Side-chain changes in a minibinder against a SpoVT-AbrB domain-containing protein

The binder covers a stretch of β-strands on its target, a SpoVT-AbrB domain-containing protein from Bacteroidota, along with neighbouring loops and a short helix near the C-terminus. This surface mixes basic, acidic and nonpolar side chains. All structures and binding effects described here are computed, and none is measured.

Target sequence: MKIRIKGNSLRYRLTKSDVAKLGSEGFLEERSGFVGKTLVYAIETINGDVLSADYIGDRIVLSIPKTMVDELNNTERVGFNDLNGPVSLLIEKDFTCLDNVEEDQSDNFPNPSLNK

Starting binder, 68 residues: NHNISEESQEIIEELSEIIDEIEDIIDQLYIELVKLNATDEAAKKLIEIIQALEKILSMIEKIIEDLQ

The predicted pose of the binder on its target:
């Protein structure tokens, strides 16, 4: 799972295993260990209809409706956004790059340009 | 470079502005992309365009690094 923060926007990118785990367990988290504190960035599934995010203590949490998680698991939909909240939100599937990259992409979604 | 001249600093500033413009374009493309299915022809094209823009960003960032 990857996050990107740029200005007042928050973007989550999920691999195949990330989307599957979010669907089966309703929760994902990753940790970054800094001196004296740990940053946690997480996703939790909710029963509401609205994609939202909060920053409480050292935790960034994206709250995603179960219906959206089910759609990510059961369809080819790329992702979701919410531009109406205090922070602009994007959540999306992490696709393989067509060019050579150094990172391991074995858990990424297949690039759809390779499906003809 | 023996001299990080005013000219090199001006080029770095211009390239940094181009990076910001490309990043804004990428963000706008993602806003539309996430509404689509990956199997849609529009989605395939947007992913290709985004990945090409990200490669251009990487090339510009390397040029800035080399000018410093």
């Amino acid at each position: 799972m990857k996050i990107r923060i740029k200005g007042n926007s928050l973007r989550y990118r999920l691999t195949k295993s990330d989307v599957a785990k979010l669907g089966s367990e309703g929760f994902l988290e990753e940790r970054s260990g800094f001196v004296g504190k740990t940053l946690v960035y997480a996703i939790e599934t909710i029963n509401g209809d609205v994609l939202s995010a909060d920053y409480i203590g050292d935790r960034i949490v994206l709250s995603i409706p179960k219906t959206m998680v089910d759609e990510l698991n059961n369809t080819e939909r790329v992702g979701f956004n919410d531009l109406n909240g205090p922070v602009s939100l994007l959540i999306e599937k992490d696709f393989t790059c067509l060019d050579n990259v150094e990172e391991d992409q074995s858990d990424n979604f297949p690039n759809p340009s390779l499906n003809k | 470079n023996h001299n990080i001249s005013e000219e090199s600093q001006e080029i770095i500033e211009e390239l940094s502005e181009i990076i910001d413009e490309i990043e804004d374009i990428i963000d706008q493309l993602y806003i539309e992309l996430v509404k689509l299915n990956a199997t849609d022809e529009a989605a395939k094209k947007l992913i290709e365009i985004i990945q090409a823009l990200e490669k251009i960003l990487s090339m510009i960032e390397k040029i800035i690094e080399d000018l410093q």

The binder has two helices joined by a loop. In its first helix, E23 and D24 pair with target K6, while Y30, I31, L33 and V34 lie on or beside the target's strands. Its loop hydrogen bonds to the backbone of target E76, R77 and V78. In its second helix, I47 rests on target F95 and P112, Q51 meets the loop around target C97, and K55 pairs with target D99. Each mutant is made from, and compared with, the best design so far, called the incumbent.

(1) A38P pushes predicted binding sharply downward. In the binder's loop, A38 shares a backbone hydrogen bond with target E76 and nestles against target F95 and P112. The mutant cannot be placed reliably on the target, so its contacts are unknown. Proline lacks an amide hydrogen and restricts the backbone, either of which could disrupt this loop. The starting design remains the incumbent.

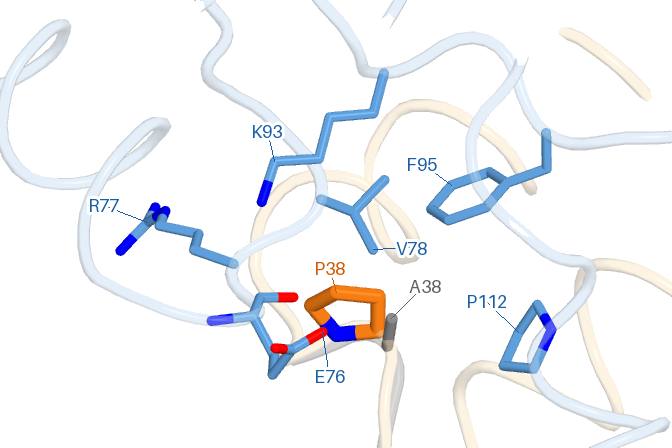
A38P is overlaid on the earlier design's pose near target E76, F95 and P112, with the old side chain gray, the new one orange and target residues blue. These views use one predicted model apiece and draw its polar contacts as dashes; some don't hold up in repeat predictions, and the text doesn't count them.

(2) As a result of E23D/I31V, predicted affinity holds about level. In the first helix, E23 forms a salt bridge with target K6, and the shorter aspartate pairs with both target R4 and K6 but loses the packing against K6. Valine keeps the backbone hydrogen bond to target N81 and the contact with L83. Both changes preserve the local chemistry, and neither is carried forward.

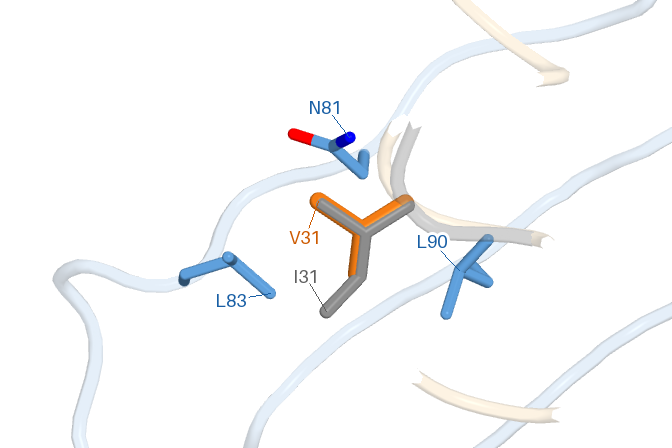
I31V is shown with target N81, L83 and L90.

(3) Against the target, I31V/K44I/K45E makes for an essentially unchanged binder in the prediction. Valine again reproduces the contacts of I31. In the second helix, K44 touches target P112, and isoleucine extends this to S113 and K116 without evident benefit. Position 45 has no lasting contact with either charge. The incumbent stays.

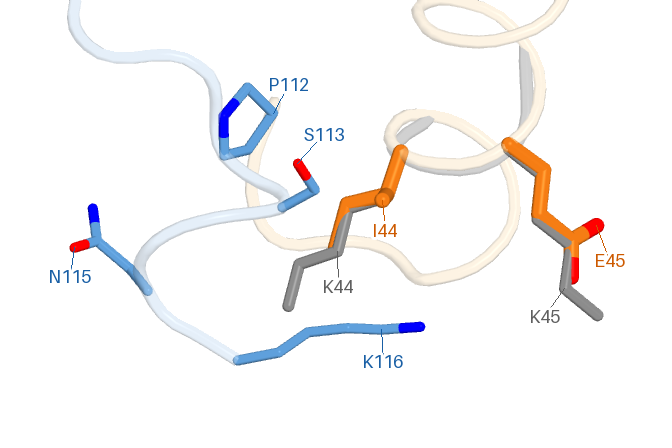
K44I and K45E are shown with target P112, S113, N115 and K116.

(4) D27F moves predicted binding upward. The aspartate, in the first helix, only grazes target K6 and R11, whereas phenylalanine lies against target S9, S88 and L90. The backbone of binder D20 also gains a hydrogen bond to target K6. The ring probably helps by burying a patch of strand surface that the small, charged side chain leaves uncovered. This mutant becomes the incumbent.

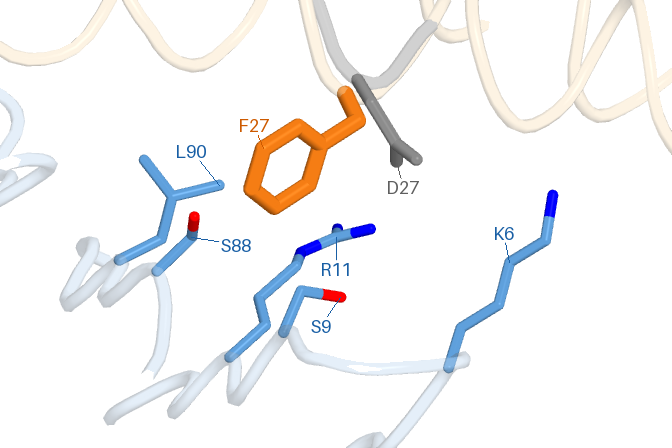
D27F is shown with target K6, S9, R11, S88 and L90.

(5) With I31H/A38Y, computed affinity decreases. Histidine hydrogen bonds to target N81 through its side chain and reaches L90. Tyrosine keeps the loop's backbone bond to target E76 and its contact with F95, but leaves P112 and meets K93. Binder T39 gains a hydrogen bond to target E76, while binder D20 and D24 lose their links to target K6. The larger rings may shift the binder, although their effects cannot be separated. Neither is kept.

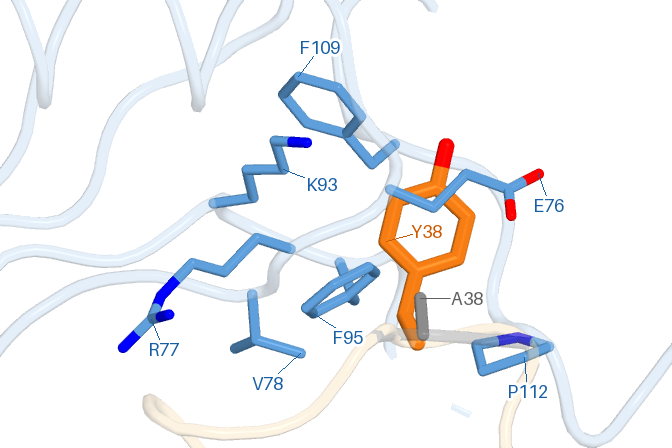
A38Y is shown with target E76, K93, F95 and P112.

(6) K35Q/E48D makes for a binder of about the same predicted strength. Position 35, at the end of the first helix, only brushes target R77 and N81 as either residue. Aspartate at 48 retains the hydrogen bond to target S113 but not the packing, and binder K44 loses a backbone bond to that serine. These lost contacts appear to matter little, and the incumbent stands.

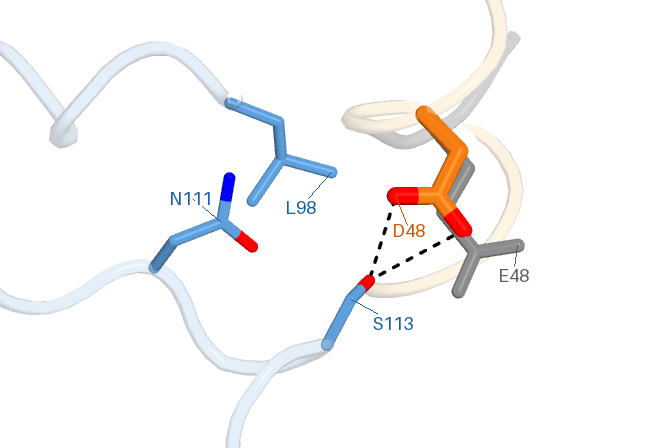
E48D is shown with target L98, N111 and S113.

(7) V34H drives modelled binding downward. Valine sits among target G79, F80, N81 and L90, with a backbone-to-backbone hydrogen bond to G79. Histidine adds hydrogen bonds to target F80, N81 and E92, but the G79 bond disappears, as does the bond from binder I31 to target N81. New polar contacts seem not to repay the disruption of a close backbone fit, and the change is dropped.

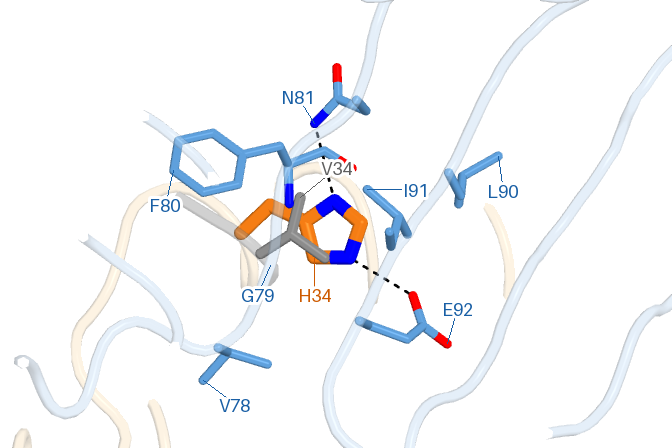
V34H is shown with target G79, F80, N81, L90 and E92.

(8) As a result of Y30Q/I47M, predicted affinity increases. Tyrosine at 30 spans target R11, L90 and E92, while glutamine touches only R11. Methionine occupies the same place as isoleucine, on target F95 and P112. Binder V34 gains contact with target E92 but loses its backbone bond to R77. Removing a bulky ring from charged surroundings may be the benefit, though neither change is tested alone. Both enter the incumbent.

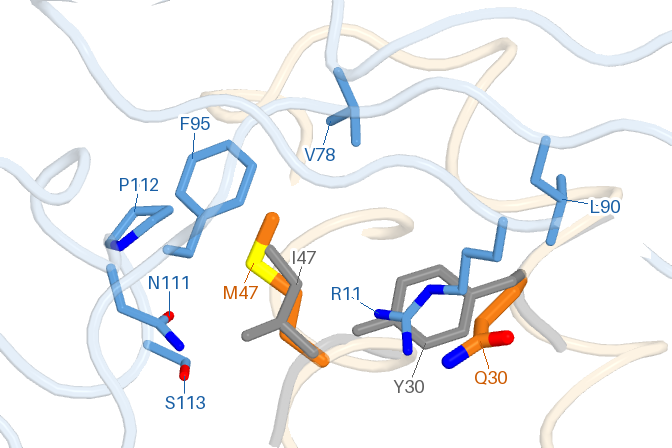
Y30Q and I47M are shown with target R11, L90, F95 and P112.

(9) Against the target, E23Y/I31Y/L36M is predicted to make a worse binder. Tyrosine at 23 still touches target K6 but cannot form the glutamate's salt bridges with R4 and K6, and binder D24 loses its own bridge to that lysine. Tyrosine at 31 adds packing against target N81, and methionine at 36 keeps the backbone bond to target V78. Lost charge pairing is a plausible cause, but it is not isolated. The incumbent is retained.

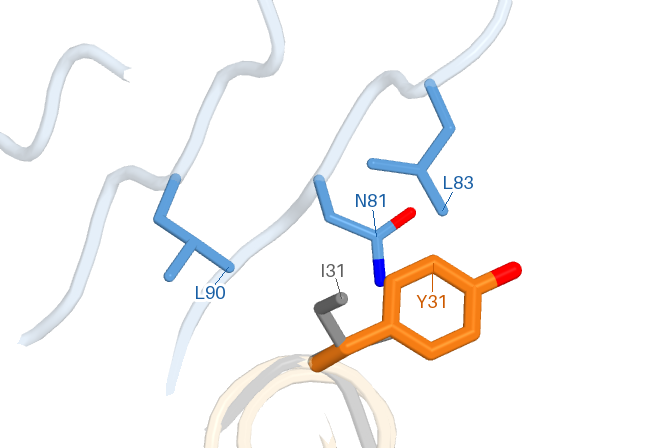
I31Y is shown with target N81, L83 and L90.

(10) K44I leaves predicted binding basically where it is. Isoleucine keeps the lysine's contact with target P112 and adds S113, much as in mutant 3. Extra nonpolar surface beside this short target helix appears to bring no advantage, so the lysine stays.

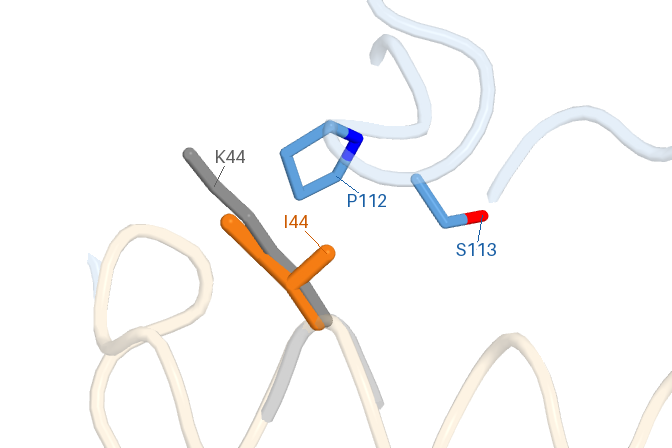
K44I is shown with target P112 and S113.

(11) With Q30D/M47I/D66K, computed affinity rises. Where glutamine only touches target R11, aspartate forms salt bridges with R11 and R13 and contacts L90, despite the like charge of target E92 nearby. The restored I47 stays on target F95 and P112, and binder E48 and Q51 regain hydrogen bonds to target S113 and T96, respectively. Position 66 makes no steady contact before or after. The arginine pairing is the likeliest explanation, though the changes arrive together. All three pass into the incumbent.

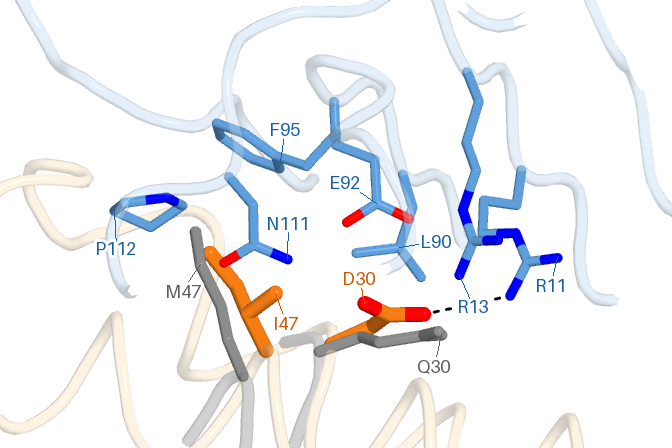
Q30D and M47I are shown with target R11, R13, E92, F95 and P112.

(12) D20S/A38L makes for a weaker binder in the prediction. Serine retains the backbone bond to target K6 and adds a side-chain bond. Leucine preserves the alanine's contacts and also reaches target V78, but neighbouring binder T39 comes away from target E76. The contacts do not clearly explain the decline, although crowding at 38 would agree with mutant 5. Both changes are discarded.

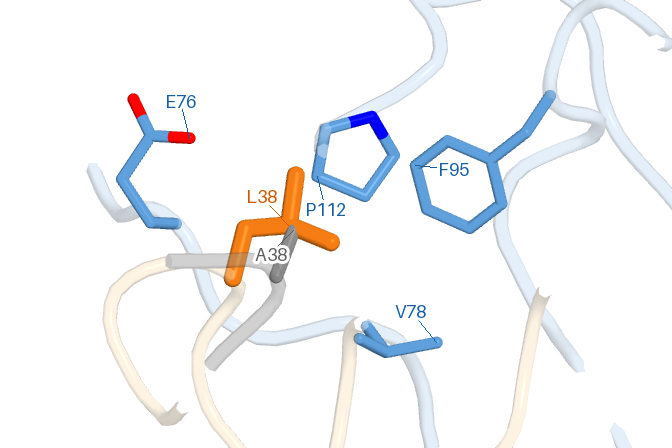
A38L is shown with target E76, V78, F95 and P112.

(13) D24S/F27N/D30Y pushes predicted binding steeply downward. Serine gives up the salt bridge to target K6, and asparagine only skims target S9 and L90, which phenylalanine covers. Tyrosine replaces the salt bridges to target R11 and R13 with packing and a hydrogen bond to R13. The first helix thus loses both charge pairing and nonpolar burial, and each may contribute. The incumbent is unchanged.

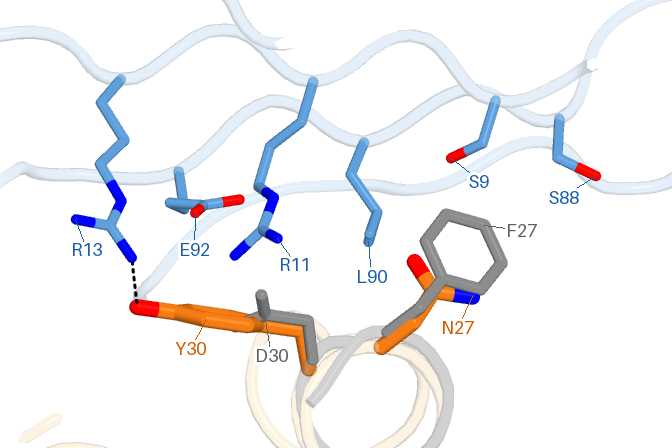
F27N and D30Y are shown with target S9, R11, R13, S88 and L90.

(14) As a result of D20Q/V34R/A38I, expected affinity falls greatly. In the incumbent, these positions make backbone hydrogen bonds to target K6, G79 and E76, respectively. No dependable bound arrangement emerges for the mutant. Larger side chains at the close-fitting positions 34 and 38 may obstruct docking, but there are no contacts to confirm this. None of the changes is kept.

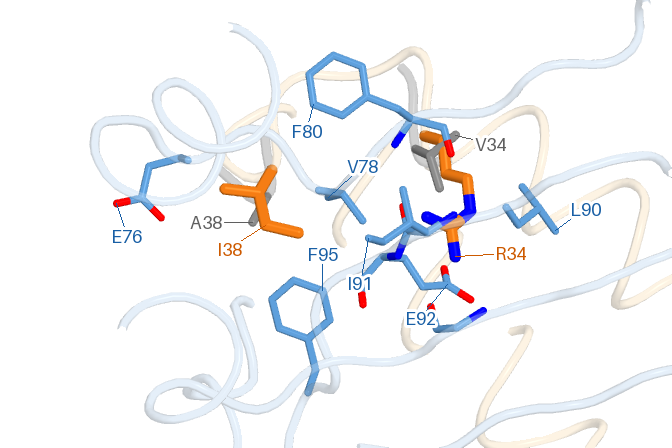
V34R and A38I are overlaid on the earlier design's pose near target E76, F80, L90, E92 and F95.

(15) Against the target, E23T gives a binder predicted to be about as good. Threonine still touches target K6 but loses the salt bridges to R4 and K6, and binder D30 loses its bridge to target R13. The charge at 23 therefore seems dispensable, which suggests that its removal alone does not explain mutant 9. The incumbent keeps E23.

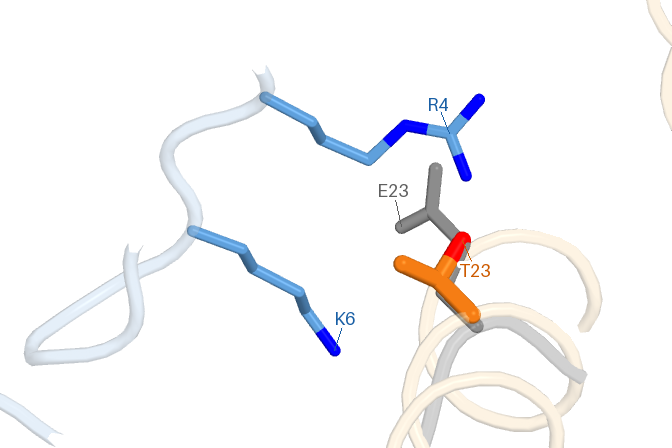
E23T is shown with target R4 and K6.

(16) D30R/K44L/E48Y sends modelled binding far lower. Arginine at 30 pairs with target E92 but puts a positive charge beside target R11, and the bridges from binder positions 30 and 54 to target R11 and R13 vanish. Leucine at 44 adds contact with target S113, while tyrosine at 48 trades its hydrogen bond there for contact with target L98. The charge reversal is probably the main cost, though it is not tested alone. The mutant is set aside.

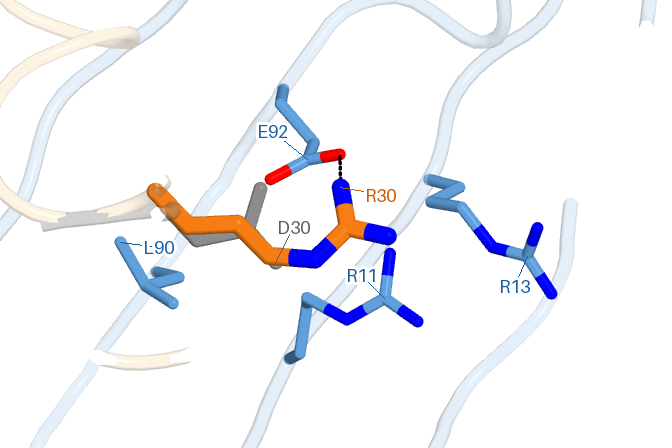
D30R is shown with target R11, R13, L90 and E92.

(17) With F27D/V34L/I47L, predicted affinity decreases sharply. Aspartate at 27 gains a salt bridge to target R4 but gives up the ring's contacts with S9, S88 and L90. Leucine at 34 keeps the bond to target G79 and exchanges F80 for V78, while binder I31 loses its bond to target N81. Leucine at 47 remains on target F95 and P112. Undoing the change from mutant 4 probably accounts for part of the loss, and the incumbent stays.

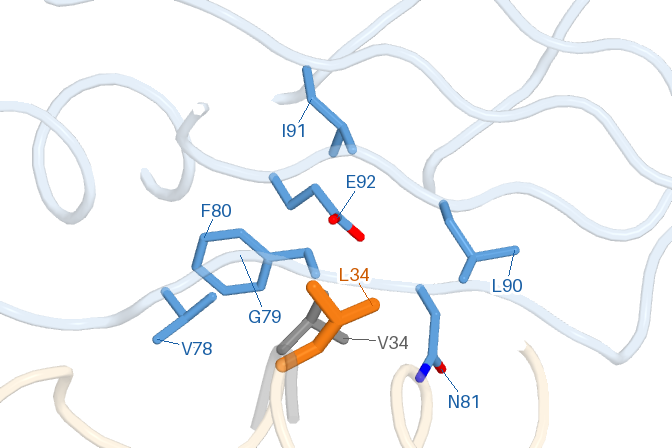
V34L is shown with target V78, G79, F80, N81 and L90.

(18) D30Y/A42K makes for a much worse binder in the prediction. Tyrosine lies across target R11, L90 and E92 without the aspartate's salt bridges, and binder V34 loses contact with target E92. Position 42, in the second helix, has no lasting target contact as either residue, so the loss most plausibly arises at 30. Neither change is adopted.

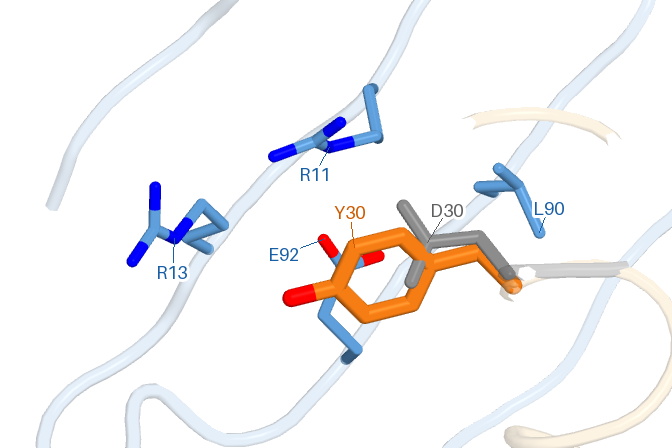
D30Y is shown with target R11, R13, L90 and E92.

The best design overall is mutant 11, which differs from the start by D27F/Y30D/D66K. It is predicted to bind far better than the starting design, and its interface is modelled with confidence.

Final binder: NHNISEESQEIIEELSEIIDEIEDIIFQLDIELVKLNATDEAAKKLIEIIQALEKILSMIEKIIEKLQ

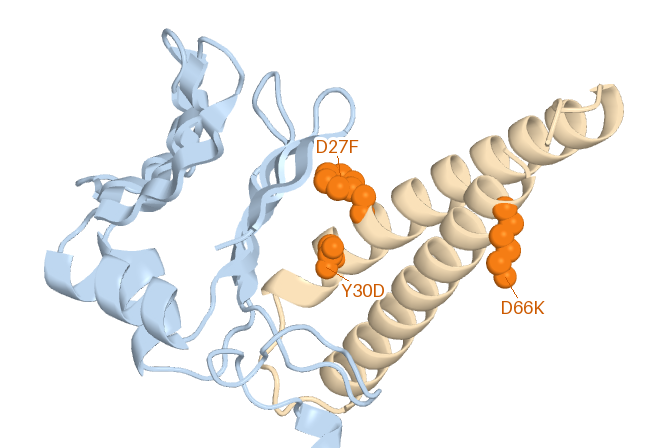
The whole final complex is shown with the target pale blue, the binder pale orange and the side chains that differ from the start as orange spheres.

The predictions favor a first helix that matches the target's strands patch by patch. Binder position 27 does best with phenylalanine, whose nonpolar ring covers target S9, S88 and L90, and this is the only gain traced to a single change. Position 30 does best with aspartate facing target R11 and R13. Mutants that replace it with tyrosine or arginine fare far worse, although each carries other changes.

Where the binder meets the target's backbone from E76 to G79, the predictions favor compact side chains, namely valine at 34 and alanine at 38. Every mutant that alters either is predicted to bind less well, so proline at 38 and added bulk at both sites are best avoided. Isoleucine or valine suits binder position 31 beside target L83, whereas rings there appear only in poorer mutants. Position 47 rests on target F95 and P112 with each nonpolar side chain tried.

Around this core, binder D24, E54 and K55 supply complementary charges and Q51 supplies hydrogen bonds, though none is tested alone. Modest changes at binder positions 23, 35, 44, 45 and 48 make little predicted difference. Overall, the predictions favor keeping the ring at 27, the acid at 30 and the close fit at 34 and 38 over adding contacts at the rim.